Designing a nanobody against a CarD C-terminal domain-containing protein

When glutamates, arginines, lysines and aromatic rings share one surface, a binder must complement both kinds of charge while fitting against nonpolar groups. That is the problem at this largely helical site on a CarD C-terminal domain-containing protein from the Microgenomates group.

Target sequence: MYISNKTEIGTKLIEKGVVYEVFKILKQKLQDQDKEERIIHYKPYFKNVYNNTLICSIPESSILSCNLRTPASKEEIRELFFYLSVKSKKNKELDIDDASAILSLNNIRETAYVIRKYWKESLKKGIDFKKSKKDLLKKAIDMIIEEVALVTKTSPDGAREKITSALNSH

Starting nanobody: QVQLVESGGGLVQPGGSLRLSCVDSRSLSRYYLLNWYRQAPGKERELVAALDSRDDEFYADSVKGRFTISRDNAKNTVYLQMRDLKPEDTAVYYCNLRPRSTGRLTPWGQGTQVTVSS

Structure prediction before any mutation:
Amino acid sequence: MYISNKTEIGTKLIEKGVVYEVFKILKQKLQDQDKEERIIHYKPYFKNVYNNTLICSIPESSILSCNLRTPASKEEIRELFFYLSVKSKKNKELDIDDASAILSLNNIRETAYVIRKYWKESLKKGIDFKKSKKDLLKKAIDMIIEEVALVTKTSPDGAREKITSALNSH
Amino acid sequence: QVQLVESGGGLVQPGGSLRLSCVDSRSLSRYYLLNWYRQAPGKERELVAALDSRDDEFYADSVKGRFTISRDNAKNTVYLQMRDLKPEDTAVYYCNLRPRSTGRLTPWGQGTQVTVSS
């Protein structure tokens, strides 16, 4: 949809739960092509000790093939919280291989589906909730934290609290 | 080009029923979330019902038990069956759908007016 617009400095990009920010754009002639291309340089937006010096670069034309996307809108995040906070009629279990495939889509709503299903299952099964599903649930929640924090203008910890609060509402 | 057309609104008495329709020119299978929103005068647009790609139904507390969301894939139509309508349900109702490919909502349509007058 809006990927047709040129990327600018300050553009936010999402991949596998990490929010990146474009900080530099250079024009270069690639060795295997005769034409000039824009090279996007981006770095993690929310810094920690592990990513403090990380810098990434790709041709602008490679954004989609590298599974990068732009952040959800404020409306999409409100819908996300609605979705996380309300009960569903159906209780079909979600198998671990399907959940893993869903998480690979880099899509906040599909990730939220995994979160809802495994959160509900964890409450129902308690101690009997499998470790593999618990690990995947934790991964799924971690995958939306930074994006929620970005859009709601809160810290990652604040976003985690909001997500957990939504999941705990009846 | 996606173009959603809402219809089925009207003037009803309290306790009445209406069924809203939202028709898409293309297959509903391309969407992972089918939504109904409403906006009353002077208020923010609010999500009232949703149907996900796995047919799980979700409702705002204010309409739970009175509204039912459904779809007919053969007709590329999403429905909102409204029962026991109340004056506070008066609003313009919009459908809006989220494609699997982008996750962004389709453009907003004109909506359909529902007026519940006592």
């Amino acid at each position: 949809m809006y990927i047709s617009n040129k990327t600018e400095i300050g553009t936010k990009l999402i991949e596998k739960g990490v929010v990146y920010e474009v900080f530099k754009i250079l024009k270069q002639k690639l060795q295997d092509q005769d034409k000039e291309e824009r090279i996007i340089h981006y770095k993690p937006y929310f810094k920690n000790v592990y990513n403090n010096t990380l810098i990434c670069s790709i041709p602008e034309s490679s954004i989609l093939s590298c599974n990068l996307r732009t952040p959800a809108s404020k409306e999409e995040i409100r819908e996300l919280f609605f979705y996380l906070s309300v009960k569903s009629k159906k209780n079909k279990e979600l198998d671990i291989d399907d959940a893993s495939a869903i998480l690979s889509l880099n899509n906040i709503r599909e990730t939220a589906y995994v979160i809802r299903k495994y959160w509900k299952e964890s409450l129902k099964k308690g101690i009997d909730f499998k470790k593999s599903k618990k690990d995947l649930l934790k991964k799924a929640i971690d995958m939306i934290i930074e994006e929620v924090a970005l859009v709601t203008k809160t810290s990652p910890d604040g976003a985690r609290e909001k997500i957990t609060s939504a999941l705990n509402s009846h | 080009q996606v173009q959603l057309v809402e219809s089925g609104g009207g003037l009803v008495q309290p306790g009445g029923s209406l069924r809203l329709s939202c028709v898409d020119s293309r297959s509903l299978s391309r969407y992972y979330l089918l939504n109904w929103y409403r906006q009353a005068p002077g208020k923010e647009r609010e999500l009232v019902a949703a149907l996900d790609s796995r047919d799980d139904e979700f409702y705002a507390d204010s309409v739970k038990g009175r509204f039912t969301i459904s779809r007919d894939n053969a007709k590329n139509t999403v429905y909102l069956q409204m029962r026991d309508l109340k004056p506070e349900d008066t609003a313009v109702y919009y459908c809006n759908l989220r494609p699997r490919s982008t996750g962004r909502l389709t453009p907003w349509g004109q909506g359909t007016q529902v007026t519940v007058s006592s």

All structures and binding effects here are computed, not measured. Residues are numbered sequentially along each chain, without an antibody numbering scheme. Every edit is made on the working design, the best binder so far.

What does Y32I+R54K do to binding?

Prediction: It impairs binding, so both edits are dropped. Originally, binder Y32 in CDR1 rests against target R109, while binder R54 in CDR2 forms a salt bridge with target E110 and lies against target Y113. The edited binder cannot be placed reliably. Losing the ring or the arginine's flat guanidinium group could matter, but their effects cannot be separated.

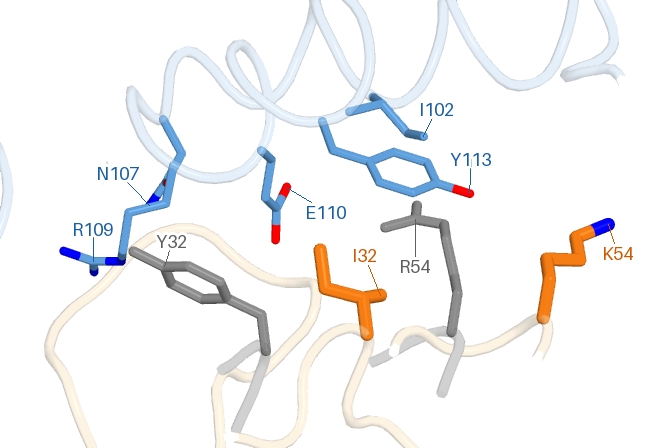
Y32I+R54K, with old side chains in gray, new ones in orange, and target I102, N107, R109, E110 and Y113 in blue. Here and below, any dashes link polar atoms that lie close in one sampled model; the text counts only contacts that most of the models share.

In which direction does D56Y shift affinity?

Prediction: Downward; affinity likely drops sharply, and D56 stays. This CDR2 aspartate hydrogen-bonds to target S88. With tyrosine, no dependable binding mode emerges, which suggests that a bulky neutral ring is a poor substitute for a small acid beside this lysine-rich target loop.

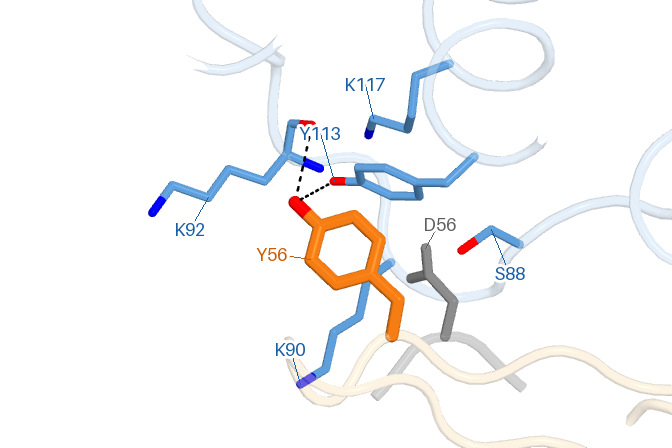
D56Y with target S88, K90, K92, Y113 and K117.

By your best estimate, does R54Y strengthen, weaken or preserve binding?

Prediction: It weakens binding, by this estimate, and is set aside. Tyrosine might imitate arginine's packing against target Y113, but it has no positive charge to pair with target E110. That explanation is an inference, since the new binder's position is uncertain.

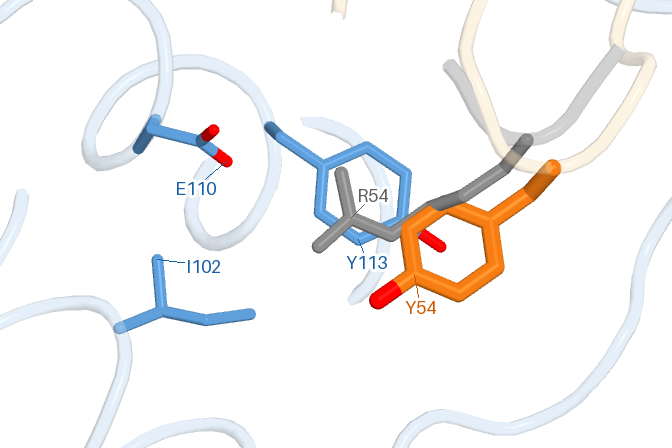
R54Y with target I102, E110 and Y113.

Does binding rise after F58E?

Prediction: No, it is expected to fall, and the edit is discarded. Binder F58 in CDR2 nestles against target Y83, V86, S88 and R116. Glutamate could in principle pair with that arginine, but no trustworthy complex results. This patch probably needs nonpolar cover more than another charge.

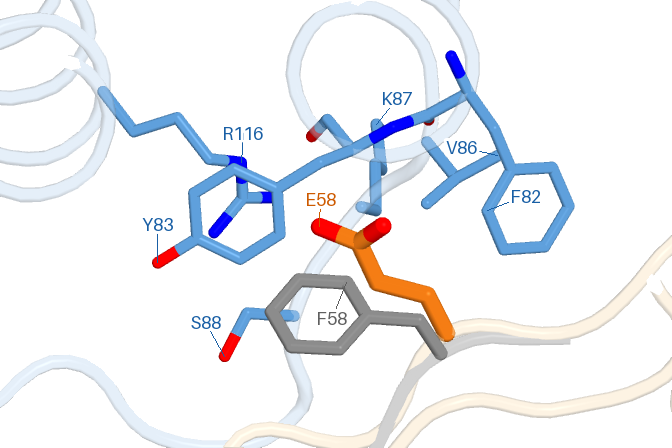
F58E, laid onto the earlier design's pose, with target F82, Y83, V86, S88 and R116.

What effect does L105Q have on binding?

Prediction: It enhances binding and enters the working design. The CDR3 leucine only grazes target E75 and E79, and the glutamine only grazes target S73. Binder L33 also loses its contact with target R109. A polar side chain may suit the edge of the interface, but these contacts do not explain the gain.

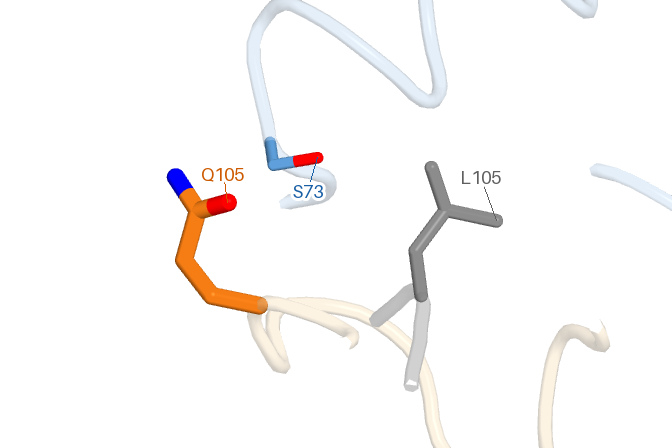
L105Q with target S73, the old binder laid onto the new pose.

Which way does R54Y+G103A move affinity?

Prediction: Downward; affinity likely drops, and neither edit is kept. Binder Y54 still lies against target Y113, but a hydrogen bond replaces the salt bridge to target E110, and a backbone hydrogen bond with target K90 disappears. In CDR3, G103 brushes target E76, whereas A103 brushes target Y2. The lost charge is a plausible cause, given the result of R54Y alone, though alanine may contribute.

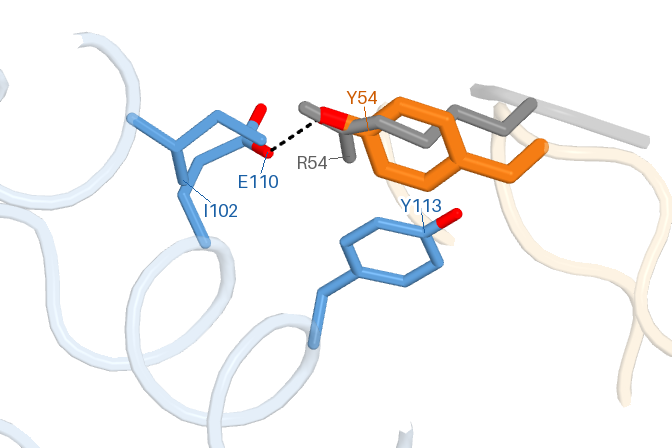
The R54Y edit of this pair, with target I102, E110 and Y113.

Would you expect R100Y to strengthen, weaken or preserve binding?

Prediction: It weakens binding, so R100 remains. This CDR3 arginine makes only glancing contact with target N107 and E110, and tyrosine finds no lasting partner. Attraction to the glutamate may be useful even without close packing.

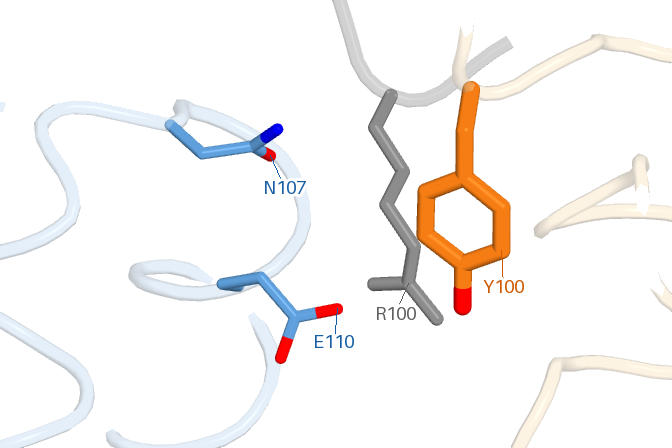
R100Y with target N107 and E110.

Does binding rise after Y32F?

Prediction: Yes, it rises, and F32 joins the working design. Without its hydroxyl, the CDR1 ring keeps its contact with target R109 and also meets target E110. Elsewhere, binder D56 gains a hydrogen bond to target S88, binder P99 a backbone hydrogen bond to target R109, and binder T102 a contact with target A72. The less polar ring may let the loops settle more snugly.

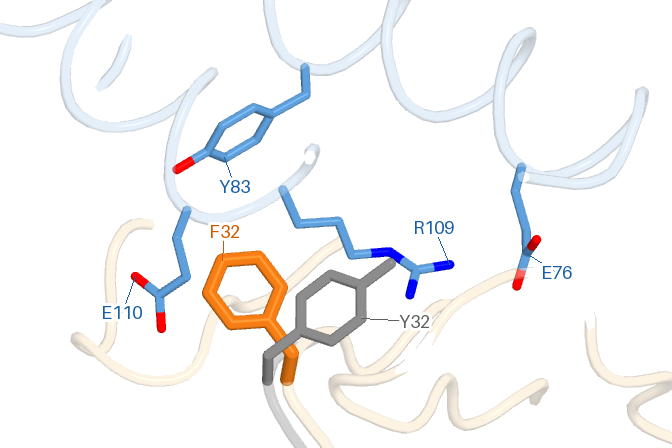
Y32F with target E76, Y83, R109 and E110.

What does F32W do to binding?

Prediction: It impairs binding severely, and F32 is retained. Tryptophan still leans on target R109 but no longer reaches target E110, and binder T102 loses contact with target E76. A new salt bridge between binder D52 and target R116 does not compensate. The double ring is probably too large to sit as phenylalanine does.

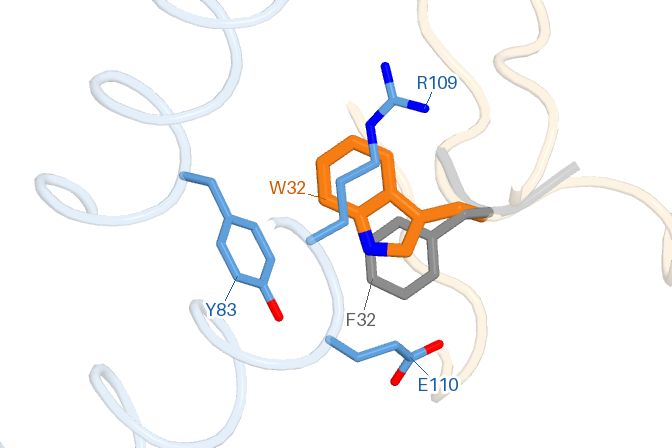
F32W with target Y83, R109 and E110.

In which direction does F58L+P99D shift affinity?

Prediction: Upward; affinity likely rises, and both edits carry forward. Binder L58 covers target F82, Y83, V86 and R116, just as F58 does before the edit, so this patch appears not to require a ring. In CDR3, D99 preserves proline's backbone hydrogen bond to target R109.

Elsewhere, binder D52 gains a salt bridge to target R116, binder R98 a contact with target E76, and binder R100 a backbone hydrogen bond to target R109. Framework residues Y37 and L47 stop packing against target E79, and binder R54 loses its backbone hydrogen bond with target K90. The benefit may lie in this rearrangement, and neither edit can be credited alone.

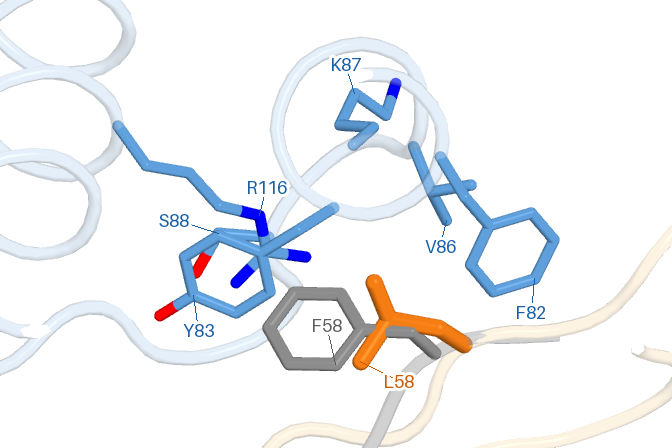
F58L with target F82, Y83, V86 and R116.

By your estimate, does G103E strengthen, weaken or preserve binding?

Prediction: It weakens binding greatly, by this estimate, so glycine stays. Binder G103 skims target Y2, E76 and R109. Glutamate forms a salt bridge with that arginine but also brings its negative charge close to target E76. Binder F32 and L33 lose contact with target Y83, and binder N35 loses its hydrogen bond to target E79. Repulsion and added bulk probably outweigh the new pairing.

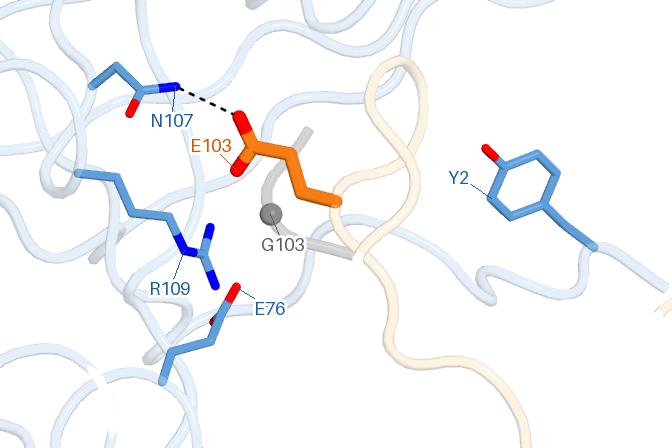
G103E with target Y2, E76, N107 and R109.

Does binding rise after F32Y?

Prediction: No, it falls steeply, and the working design is unchanged. Binder F32 now sits against target Y83, R109 and Y113, of which tyrosine keeps only R109. Binder L33 parts from target Y83, and hydrogen bonds from binder D56 to the target K89 backbone and from binder D99 to target R109 vanish. Binder R54 regains its bond with target K90 and binder E57 pairs with target K89, without making up the loss. The hydroxyl seems to keep the ring from seating fully.

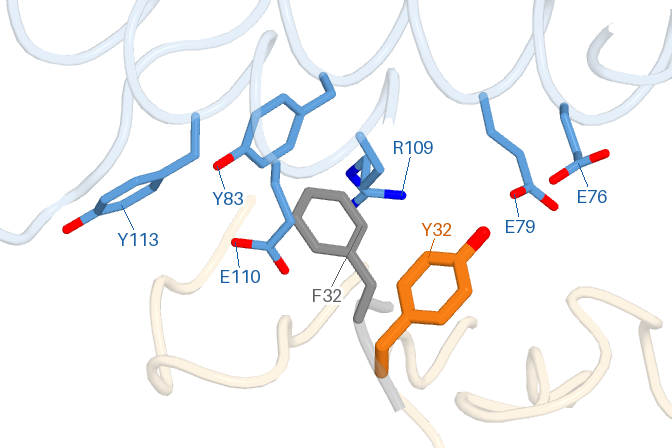
F32Y with target E76, E79, Y83, R109, E110 and Y113.

How does D55Y affect binding?

Prediction: It impairs binding severely and is dropped. At this CDR2 position, either side chain makes only faint contact with target K90, which does not explain the loss. The effect may be indirect: binder N35 and D56 lose hydrogen bonds to target E79 and the target K89 backbone, respectively, and binder R100 stops packing against target E110. Links from binder R54 to target K90 and binder E57 to target K89 appear again.

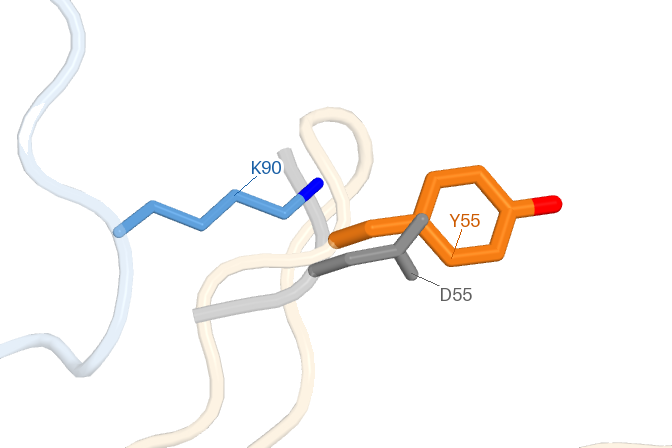
D55Y with target K90.

Which way does R98K move affinity?

Prediction: Downward; affinity likely drops sharply, so R98 is kept. This CDR3 arginine lies along target E76 and forms a salt bridge with target E79. Lysine preserves the charge, yet the binder's placement becomes unreliable. Arginine's longer reach and broader hydrogen-bonding group probably matter on this acidic helix.

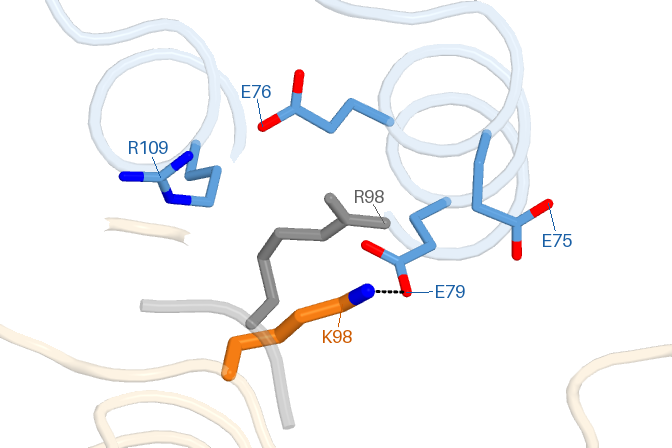
R98K with target E75, E76, E79 and R109.

Would you expect R54L to strengthen, weaken or preserve binding?

Prediction: It weakens binding greatly and is not adopted. The binder shifts, and L54 meets target K92 and L94 instead of E110 and Y113. Binder F32 leaves target Y83 and R109 for I102, binder N35 switches its hydrogen bond from target E79 to Y83, and binder L47 also meets that tyrosine. Together with the other edits at this position, this suggests that arginine helps hold the binder in register.

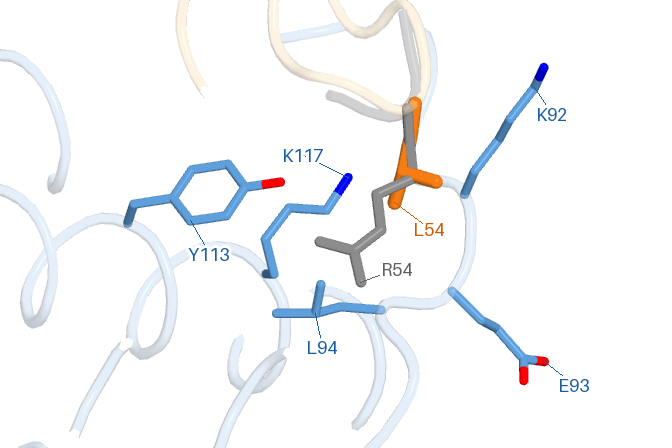
R54L, the old binder laid onto the new pose, with target K92, E93, L94, Y113 and K117.

The best design overall carries Y32F+F58L+P99D+L105Q. It is predicted to bind far better than the starting nanobody, and its interface is modelled with confidence.

Final sequence: QVQLVESGGGLVQPGGSLRLSCVDSRSLSRYFLLNWYRQAPGKERELVAALDSRDDELYADSVKGRFTISRDNAKNTVYLQMRDLKPEDTAVYYCNLRDRSTGRQTPWGQGTQVTVSS

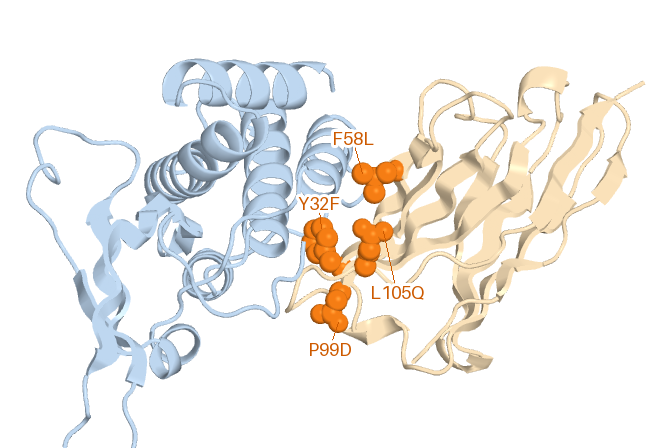
The final complex, with the target pale blue, the binder pale orange and side chains that differ from the start as orange spheres.

For this target, the predictions favor nonpolar packing flanked by matched charges. Binder position 32 does best with phenylalanine against target Y83, R109 and Y113. Position 58 suits a hydrophobic side chain over target F82, Y83 and V86, with leucine favored when accompanied by D99. Arginines are preferred at binder 54 and 100, facing target E110, and at 98, facing target E76 and E79. In support, binder D52 and D56 pair with target R116, binder N35 and Y37 hydrogen-bond to target E79, and binder residues 99 to 101 make backbone hydrogen bonds with target R109. At peripheral position 105, glutamine is favored over leucine.

The predictions argue against a hydroxyl or larger ring at binder 32, tyrosine in place of the aspartates at 55 and 56, and glutamate at 58 or 103. They also argue against replacing the arginines at 54, 98 and 100, and at 98 even lysine is a poor substitute.